The target was a Streptomyces thioredoxin: MSLPSTRRFSKPRSPVLVAFGATWCGPCKQMEPILEDIAATYDGKAAVVRVDIDESPNTTRKYGIKSVPTHLMFRQGQKAGAQQGVTSKDTLVNLLDPLS

The starting binder was an antibody Fv: VH: QVQLTESGPGLVAPSQSLSITCTVSGFSLEDYSVHWVRQPPGKGLEWLVVIFFVFPDKYNSALKSRLSISKDNSKSQVFLKMNSLQTDDTAMYYCARIPKEHYWGQGTTLTVSS VL: DIELTQSPATLSVTPGDSVSLSCRASQSVSDSLHWYQQKSHESPRLLIKYASTLASGIPSRFSGSGSGTDFTLSINSVETEDFGMYFCQQPYNKPFTFGGGTKLEIK

In silico complex, binder last:
């Protein structure tokens, strides 16, 4: 196993919210405006990364994703939380920034 | 090497049922979705159904009452079943792995004729 | 169902010509539009995914553009091996429909 396999990304300092989805996923489309808003709000402080399960099957398997949408929270390169299904901005913000 | 191979009965009488098997190798059905697509002679492609590697299975609504799809991960096989066959179900039937790189089987011909 | 309308139905060209094939969706599919090539007696082959991304192993003379409802496949300087059928498909909403196809044939 080798996550992360590259030296450049072995110790990310900023939090990363990873959104797993697919083009055919209606609920994933519902989440897109919320993810865009969070990305804009936290620009420079945290990253929002999208993973298309059809284009990244190895990553999808690695994190045991069994349904979409699914959101994973990473801090310091470590999984720090998860949320499955459609949710509110506040729920994702609490995952991303629990002291806010 | 990723490979998909369809196998089926070839010739079937009207009103009967069809079972076509897609046997895959070079990948796991737990990691990839498999689609069924058909092509009548000299005609275009018609998407039928997908079995997703994540939840849930989906069908073409026009054919839904006559179709079922299932798989056996341990045998690396996907099964398409279709009931109440008519002559206009005559087509080449393909299975395909979609995501990432799209791999298609060679197809198997079904002829529905008296 | 999202209907994909391809035009023209047939396009007759001489090798070396440059051509454009059209695919129009009945409602927006964002950039979720694939292009396939199918030669006689062969399975479909992916050319372009997500409107503009060239699939692995596909020559650079193929390119795709468009978003929403209007999409174009372009072939710069058609080669003899490019003759055959071309289909668009949307993986945006089930059923994942295909267009009716454009036949590219030698003039």
């Amino acid at each position: 196993m080798s996550l992360p396999s590259t030296r450049r990304f072995s110790k990310p300092r900023s939090p990363v919210l990873v959104a797993f989805g697919a083009t055919w996923c209606g609920p994933c489309k519902q989440m897109e405006p919320i993810l865009e808003d969070i990305a804009a709000t936290y620009d420079g402080k945290a990253a929002v990364v999208r993973v298309d399960i059809d284009e990244s099957p190895n990553t999808t398997r690695k994190y045991g994703i069994k349904s979409v949408p699914t959101h994973l929270m990473f801090r310091q390169g470590q999984k720090a939380g998860a949320q499955q299904g459609v949710t509110s901005k506040d729920t994702l913000v609490n995952l991303l920034d629990p002291l806010s | 090497q990723v490979q998909l191979t369809e196998s089926g009965p070839g010739l079937v009488a009207p009103s009967q049922s069809l079972s076509i098997t897609c046997t895959v190798s070079g990948f796991s059905l737990e990691d990839y979705s498999v689609h069924w697509v058909r092509q009548p002679p000299g005609k275009g492609l018609e998407w039928l159904v997908v079995i997703f590697f994540v939840f849930p299975d989906k069908y073409n609504s026009a054919l839904k009452s006559r179709l079922s799809i299932s798989k056996d991960n341990s045998k690396s096989q996907v099964f398409l079943k279709m009931n109440s066959l008519q002559t206009d179900d005559t087509a080449m039937y393909y299975c395909a792995r979609i995501p990432k790189e799209h791999y298609w089987g060679q197809g198997t011909t079904l002829t529905v004729s008296s | 169902d999202i209907e994909l309308t391809q035009s023209p139905a047939t396009l007759s060209v001489t090798p070396g010509d440059s051509v454009s094939l059209s695919c129009r969706a009945s409602q927006s599919v964002s950039d979720s539009l694939h292009w396939y090539q199918q030669k006689s007696h062969e399975s479909p082959r992916l050319l372009i995914k997500y409107a503009s991304t060239l699939a692995s192993g596909i020559p650079s003379r193929f390119s795709g553009s468009g978003s929403g409802t209007d999409f174009t496949l372009s072939i710069n300087s058609v080669e003899t091996e490019d003759f055959g059928m071309y289909f668009c498909q949307q993986p945006y909403n089930k059923p994942f429909t295909f267009g009716g196809g454009t036949k590219l044939e030698i003039k």

The site combined loop residues Thr23, Trp24, Ile53 to Ser56 and Ile65 to Val68 with Asp52 on a strand and the helical residues Lys29, Pro57, Asn58, Thr60 and Arg61. It offered hydrophobic surface, an acidic patch and several basic side chains.

Binder residues are marked VH or VL, and unmarked residues belong to the target. Numbering runs sequentially along each chain and follows no antibody scheme. Each mutant was built on and compared with the reference, the best design up to that point. All structures and effects here come from a structural model and, though plausible, remain unverified by experiment.

## Mutant 1: VH 99

The binder was altered by VH Pro99Leu, and its predicted grip on the target loosened greatly. The proline, in CDR-H3, had rested against Asp54, whereas the mutant could not be placed reliably on the target. Proline is compact and restricts the backbone, so the edit may have disturbed the loop's shape or crowded the acidic patch.

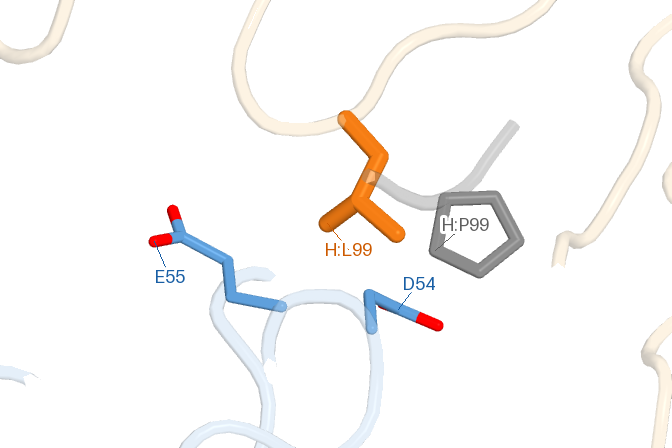
VH Pro99Leu is shown near Asp54 and Glu55, with the old side chain gray, the new one orange and target residues blue. The close-ups each come from a single predicted structure, whose polar contacts are dashed; only those that persist from model to model count as bonds in the text.

## Mutant 2: VH 52

The takeaway for VH Phe52His was that predicted binding improved greatly. This CDR-H2 position exchanged contact with Trp24 for a hydrogen bond to Asp54. Histidine keeps a flat ring but adds nitrogens that can donate to a carboxylate, which probably suited this border between hydrophobic and acidic surface.

The neighbors adjusted too. VH Phe53 gained contact with Pro57, and VH Phe55 reached Trp24 and Ile53 while losing its backbone hydrogen bond to Lys66. VH Val54 let go of Ile53. This mutant became the reference.

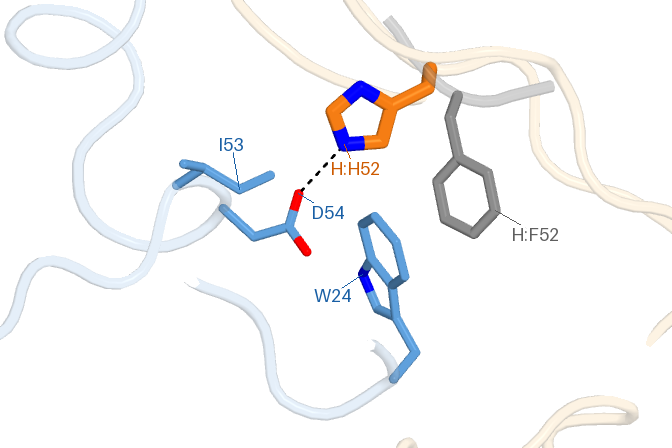
VH Phe52His is shown with Trp24, Ile53 and Asp54.

## Mutant 3: VH 99

All told, the VH Pro99Tyr mutant was predicted to bind far more weakly. The proline had lain against Asp54 and Glu55, and replacing it again left no dependable model of the complex. Tyrosine's hydroxyl could in principle bond to those acids, but its bulk or the loss of backbone restraint probably mattered more.

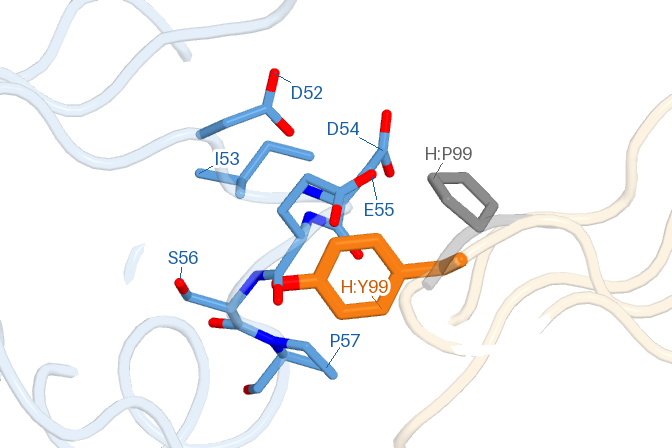
VH Pro99Tyr is shown beside Asp52 to Pro57, with the mutant laid onto the reference's pose.

## Mutant 4: VH 52

Versus the reference, the VH His52Asn mutant was predicted to be much the weaker binder. The histidine had hydrogen-bonded to Asp54, while the mutant found no clear binding position. Asparagine can also donate hydrogen bonds, so polarity alone seemed insufficient. The ring's reach and shape may have been needed as well.

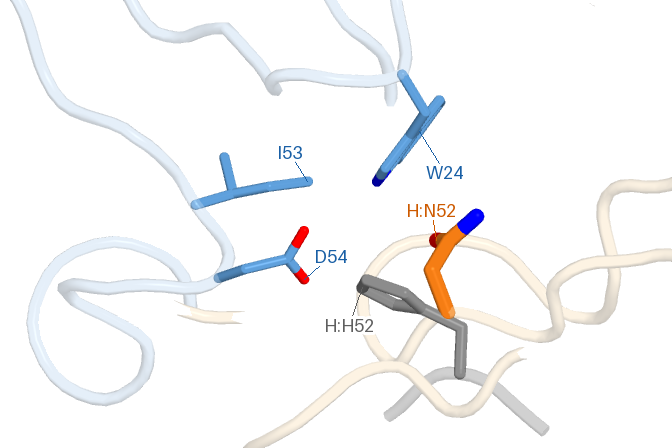
VH His52Asn is shown with Trp24, Ile53 and Asp54.

## Mutant 5: VH 99, VL 49 and VL 96

The combination of VH Pro99Tyr, VL Lys49Arg and VL Phe96His had a strongly unfavorable predicted effect on binding. In the reference, the proline met Asp54 and Glu55, the framework lysine formed a salt bridge with Glu55, and the CDR-L3 phenylalanine lay against Trp24. The mutant's placement was too uncertain to assign new contacts. Since VH Pro99Tyr had done similar harm alone, little could be learned about the VL edits.

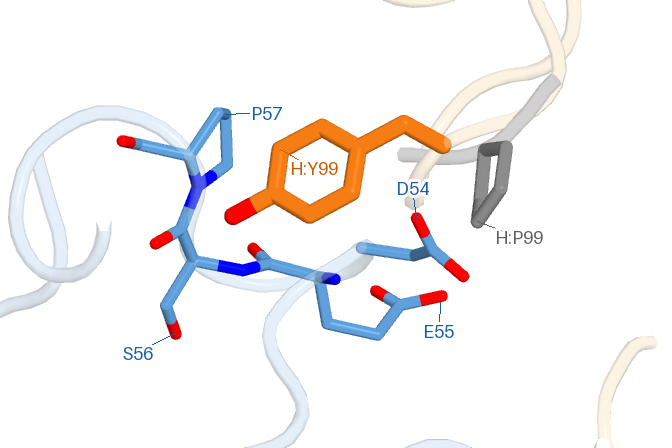
VH Pro99Tyr is shown beside Asp54 to Pro57, with the mutant laid onto the reference's pose.

## Mutant 6: VH 31, 33 and 53

Given VH Asp31Gln, VH Ser33Arg and VH Phe53Ser, predicted binding dropped sharply. The binder also adopted a different pose. VH Arg33 formed salt bridges with Asp52, Asp54 and Glu55, where the serine had only grazed Asp54. However, VH position 31 traded its salt bridge with Arg61 for a backbone hydrogen bond to Thr23, and VH Ser53 kept none of the phenylalanine's contact with Pro57 and Thr60. The new charge pairs apparently did not make up for the lost arrangement, though no single edit could be blamed.

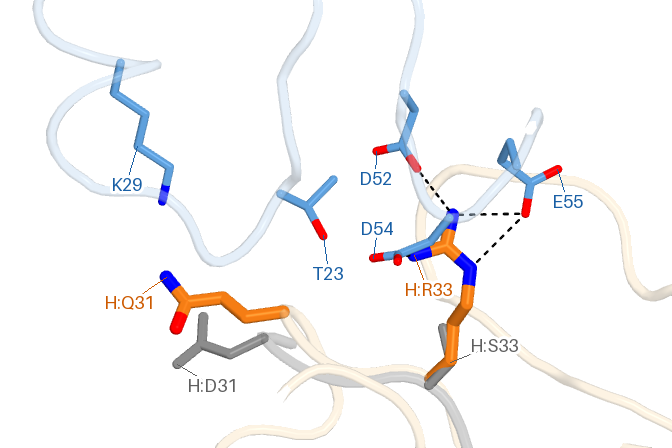
VH Ser33Arg and VH Asp31Gln are shown with Thr23, Lys29, Asp52, Asp54 and Glu55, with the old binder laid onto the new pose.

## Mutant 7: VH 55

The binder was altered by VH Phe55Leu, which tightened its modelled grip. The CDR-H2 leucine retained contact with Trp24, Ile53, Lys66 and Ser67 but no longer reached Val68, and VH Val54 lost touch with Lys66. Those losses did not explain the gain. A smaller, more flexible hydrophobic side chain may simply have fitted more comfortably between the target's loops. This mutant became the reference.

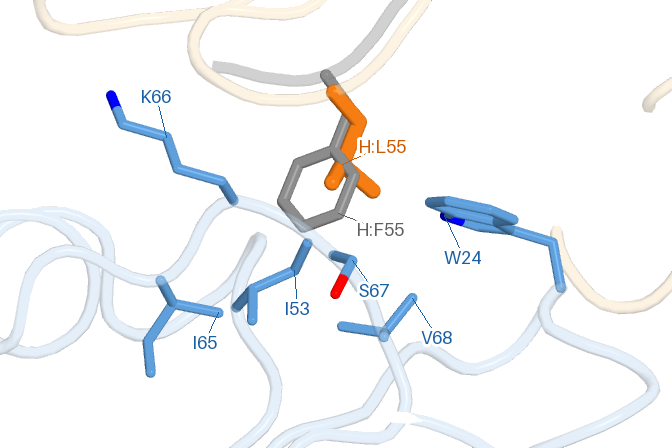
VH Phe55Leu is shown with Trp24, Ile53 and Ile65 to Val68.

## Mutant 8: VH 100, VL 49 and VL 92

The takeaway for VH Lys100Asn, VL Lys49Arg and VL Tyr92Val was that predicted binding deteriorated badly. VH Asn100 hydrogen-bonded to Glu55, which the lysine had only brushed. VL Arg49 kept the salt bridge to Glu55 and touched Met1, while VL Tyr50 gained contact with Thr23.

In CDR-L3, VL Val92 lost the tyrosine's close contact and backbone hydrogen bond with Lys29, and VL Asn93 lost its bond to Lys29 too. Releasing Lys29 or removing a positive charge near the acidic patch could each have contributed.

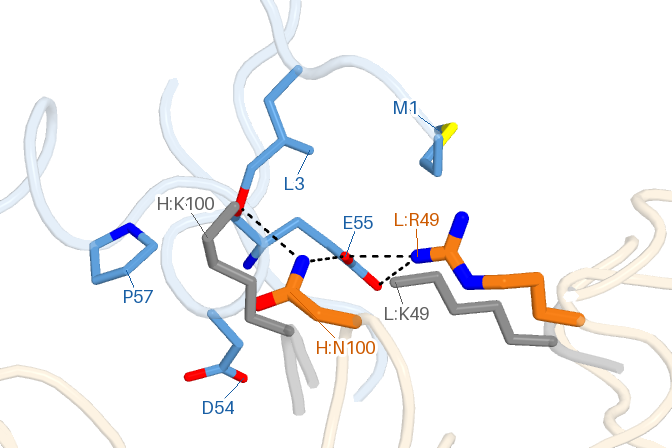
VH Lys100Asn and VL Lys49Arg are shown with Met1, Leu3, Asp54, Glu55 and Pro57.

## Mutant 9: VH 31

All told, the VH Asp31Tyr mutant was expected to bind more weakly. The CDR-H1 aspartate had held Arg61 through a salt bridge and a backbone hydrogen bond, whereas tyrosine merely lay against Asn58 and Arg61. VH Glu30 took over both kinds of bond to Arg61, which may have limited the damage. An acid at VH position 31 still appeared the better partner for the arginine.

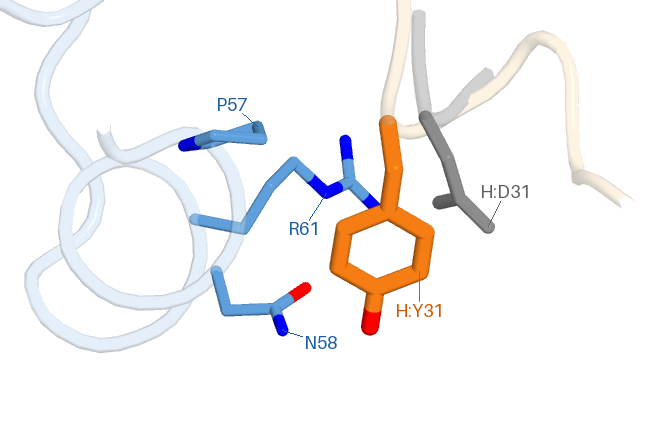
VH Asp31Tyr is shown with Pro57, Asn58 and Arg61.

## Mutant 10: VH 53, VH 98 and VL 32

Versus the reference, the mutant with VH Phe53Tyr, VH Ile98Leu and VL Ser32Tyr was predicted to be the stronger binder. VH Tyr53 kept the ring's contacts with Pro57, Thr60 and Arg61 and added hydrogen bonds to Thr60 and the backbone of Ile53. VL Tyr32, in CDR-L1, settled against Thr23, which the serine had scarcely reached. VH position 98 had no lasting target contact before or after.

Nearby, VH Val54 regained Lys66 and VH Lys100 closed on Glu55. Both tyrosines were plausible contributors, but neither was tested alone. All three edits passed into the new reference.

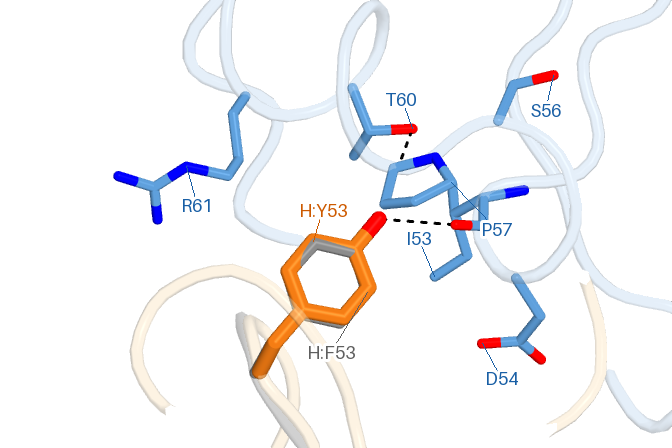
VH Phe53Tyr is shown with Ile53, Asp54, Ser56, Pro57, Thr60 and Arg61.

## Mutant 11: VH 30, VH 101 and VL 30

The combination of VH Glu30Thr, VH Glu101Ala and VL Ser30Asp was strongly unfavorable for predicted binding. VH position 30 only skimmed Arg61 with either side chain, and the other two positions never engaged the target consistently. The contacts did not account for the loss. Each edit changed a charge, so longer-range electrostatics or loop conformation may have been involved.

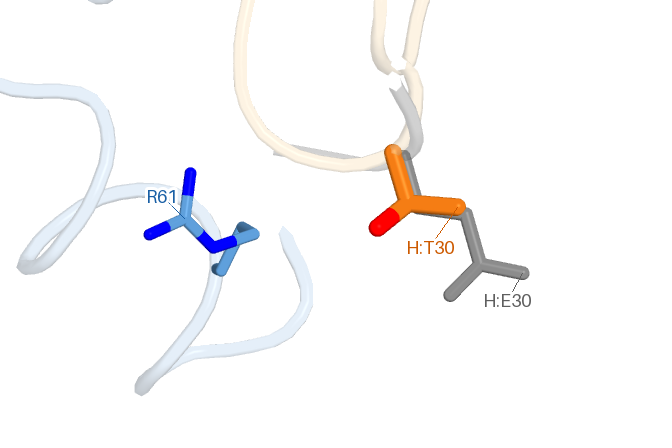
VH Glu30Thr is shown with Arg61.

## Mutant 12: VH 99, VL 32 and VL 92

Given VH Pro99Lys, VL Tyr32Thr and VL Tyr92Glu, predicted binding fell steeply. The original residues had contacted Asp54, Thr23 and Lys29, respectively, and the mutant yielded no trustworthy complex. The new charges looked complementary to Asp54 and Lys29, but came at the cost of the proline and two aromatic rings. Losing the proline might have been enough, judging by its earlier replacements.

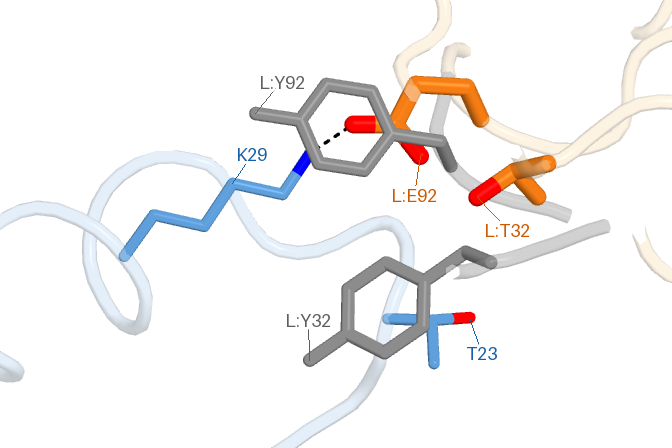
VL Tyr92Glu and VL Tyr32Thr are shown with Thr23 and Lys29.

## Mutant 13: VH 52, VH 99 and VL 94

The binder was altered by VH His52Arg, VH Pro99Lys and VL Lys94Leu, and its predicted grip became far looser. The histidine and proline had both engaged Asp54, while the VL lysine had been marginally near Trp24. No reliable binding mode emerged. Long cationic side chains may have been poor substitutes for two compact rings beside Asp54, although the edits could not be separated.

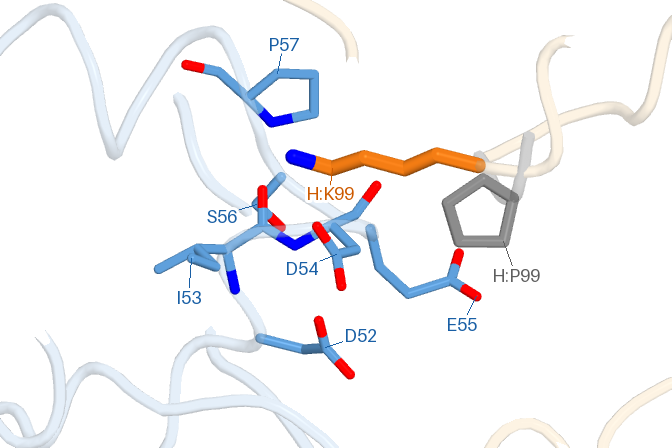
VH Pro99Lys is shown beside Asp52 to Pro57, with the mutant laid onto the reference's pose.

## Mutant 14: VH 100

The takeaway for VH Lys100Leu was a large decline in predicted binding. Both side chains lay against Glu55 and Pro57, so the contacts gave no explanation. The lysine's charge may have complemented the acidic patch even without a salt bridge. That would also fit mutant 8, in which this position was likewise neutral.

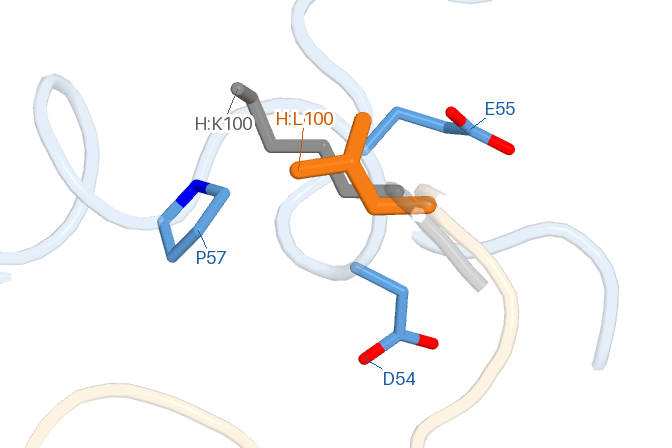
VH Lys100Leu is shown with Asp54, Glu55 and Pro57.

## Mutant 15: VH 53, VH 55 and VL 93

All told, the mutant with VH Tyr53Phe, VH Leu55Ile and VL Asn93Gln was predicted to bind more weakly. VH Phe53 stayed against Pro57 and Thr60 but lost the hydrogen bonds to Ile53 and Thr60 and the contact with Arg61. VH Ile55 touched the same residues as leucine. The longer VL Gln93 did not keep the bond to Lys29, and VH Lys58 lost contact with Trp24. The missing hydrogen bonds were a likely cause, but no edit was isolated.

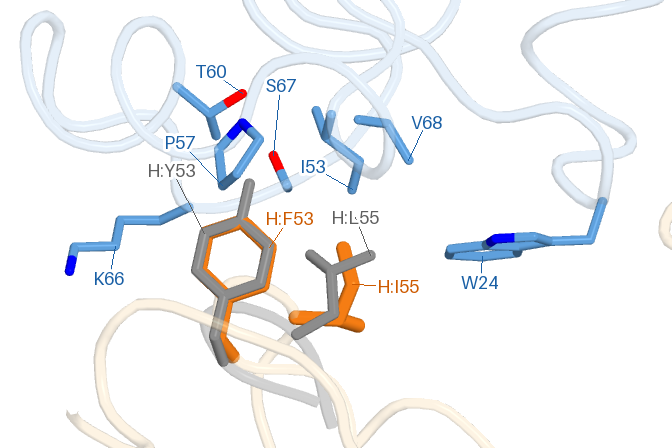
VH Tyr53Phe and VH Leu55Ile are shown with Trp24, Ile53, Pro57, Thr60 and Lys66 to Val68.

## The design and its target

The best design was mutant 10, carrying VH Phe52His, VH Phe53Tyr, VH Phe55Leu, VH Ile98Leu and VL Ser32Tyr. Its interface was modelled with confidence, and it was predicted to bind far better than the starting Fv.

Its sequence was: VH: QVQLTESGPGLVAPSQSLSITCTVSGFSLEDYSVHWVRQPPGKGLEWLVVIHYVLPDKYNSALKSRLSISKDNSKSQVFLKMNSLQTDDTAMYYCARLPKEHYWGQGTTLTVSS VL: DIELTQSPATLSVTPGDSVSLSCRASQSVSDYLHWYQQKSHESPRLLIKYASTLASGIPSRFSGSGSGTDFTLSINSVETEDFGMYFCQQPYNKPFTFGGGTKLEIK

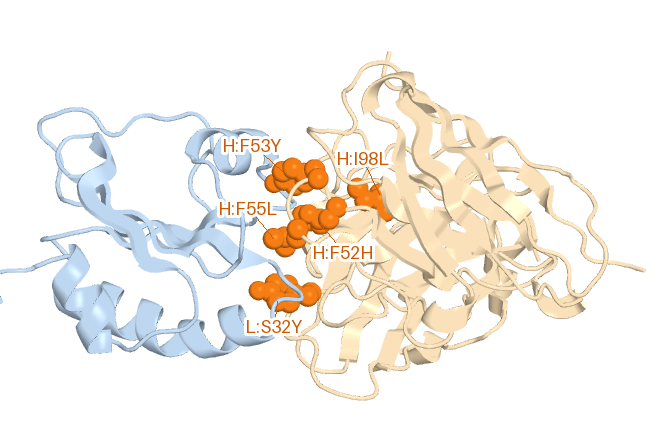
The final complex is shown with the target pale blue, the binder pale orange and side chains that differ from the start as orange spheres.

At the acidic patch, the predictions favored VH His52 bonding to Asp54, VH Pro99 resting against it, and a positive VH Lys100 beside Glu55. They preferred an acid at VH 31 for Arg61 and leucine over phenylalanine at VH 55 against Trp24 and Ile53. Support was less direct for VH Tyr53, with its ring on the Pro57 to Arg61 helix and its hydroxyl available for hydrogen bonds, and for VL Tyr32 against Thr23. The best design also kept VL Tyr92 and VL Asn93 at Lys29, VL Phe96 at Trp24 and VL Tyr50 at Glu55, though none was varied alone.

The predictions argued against replacing VH Pro99, exchanging VH His52 for asparagine, or removing the charge at VH 31 or VH 100. They also counseled caution with charge changes at the edge of the site, and with new salt bridges gained at the expense of existing ring contacts.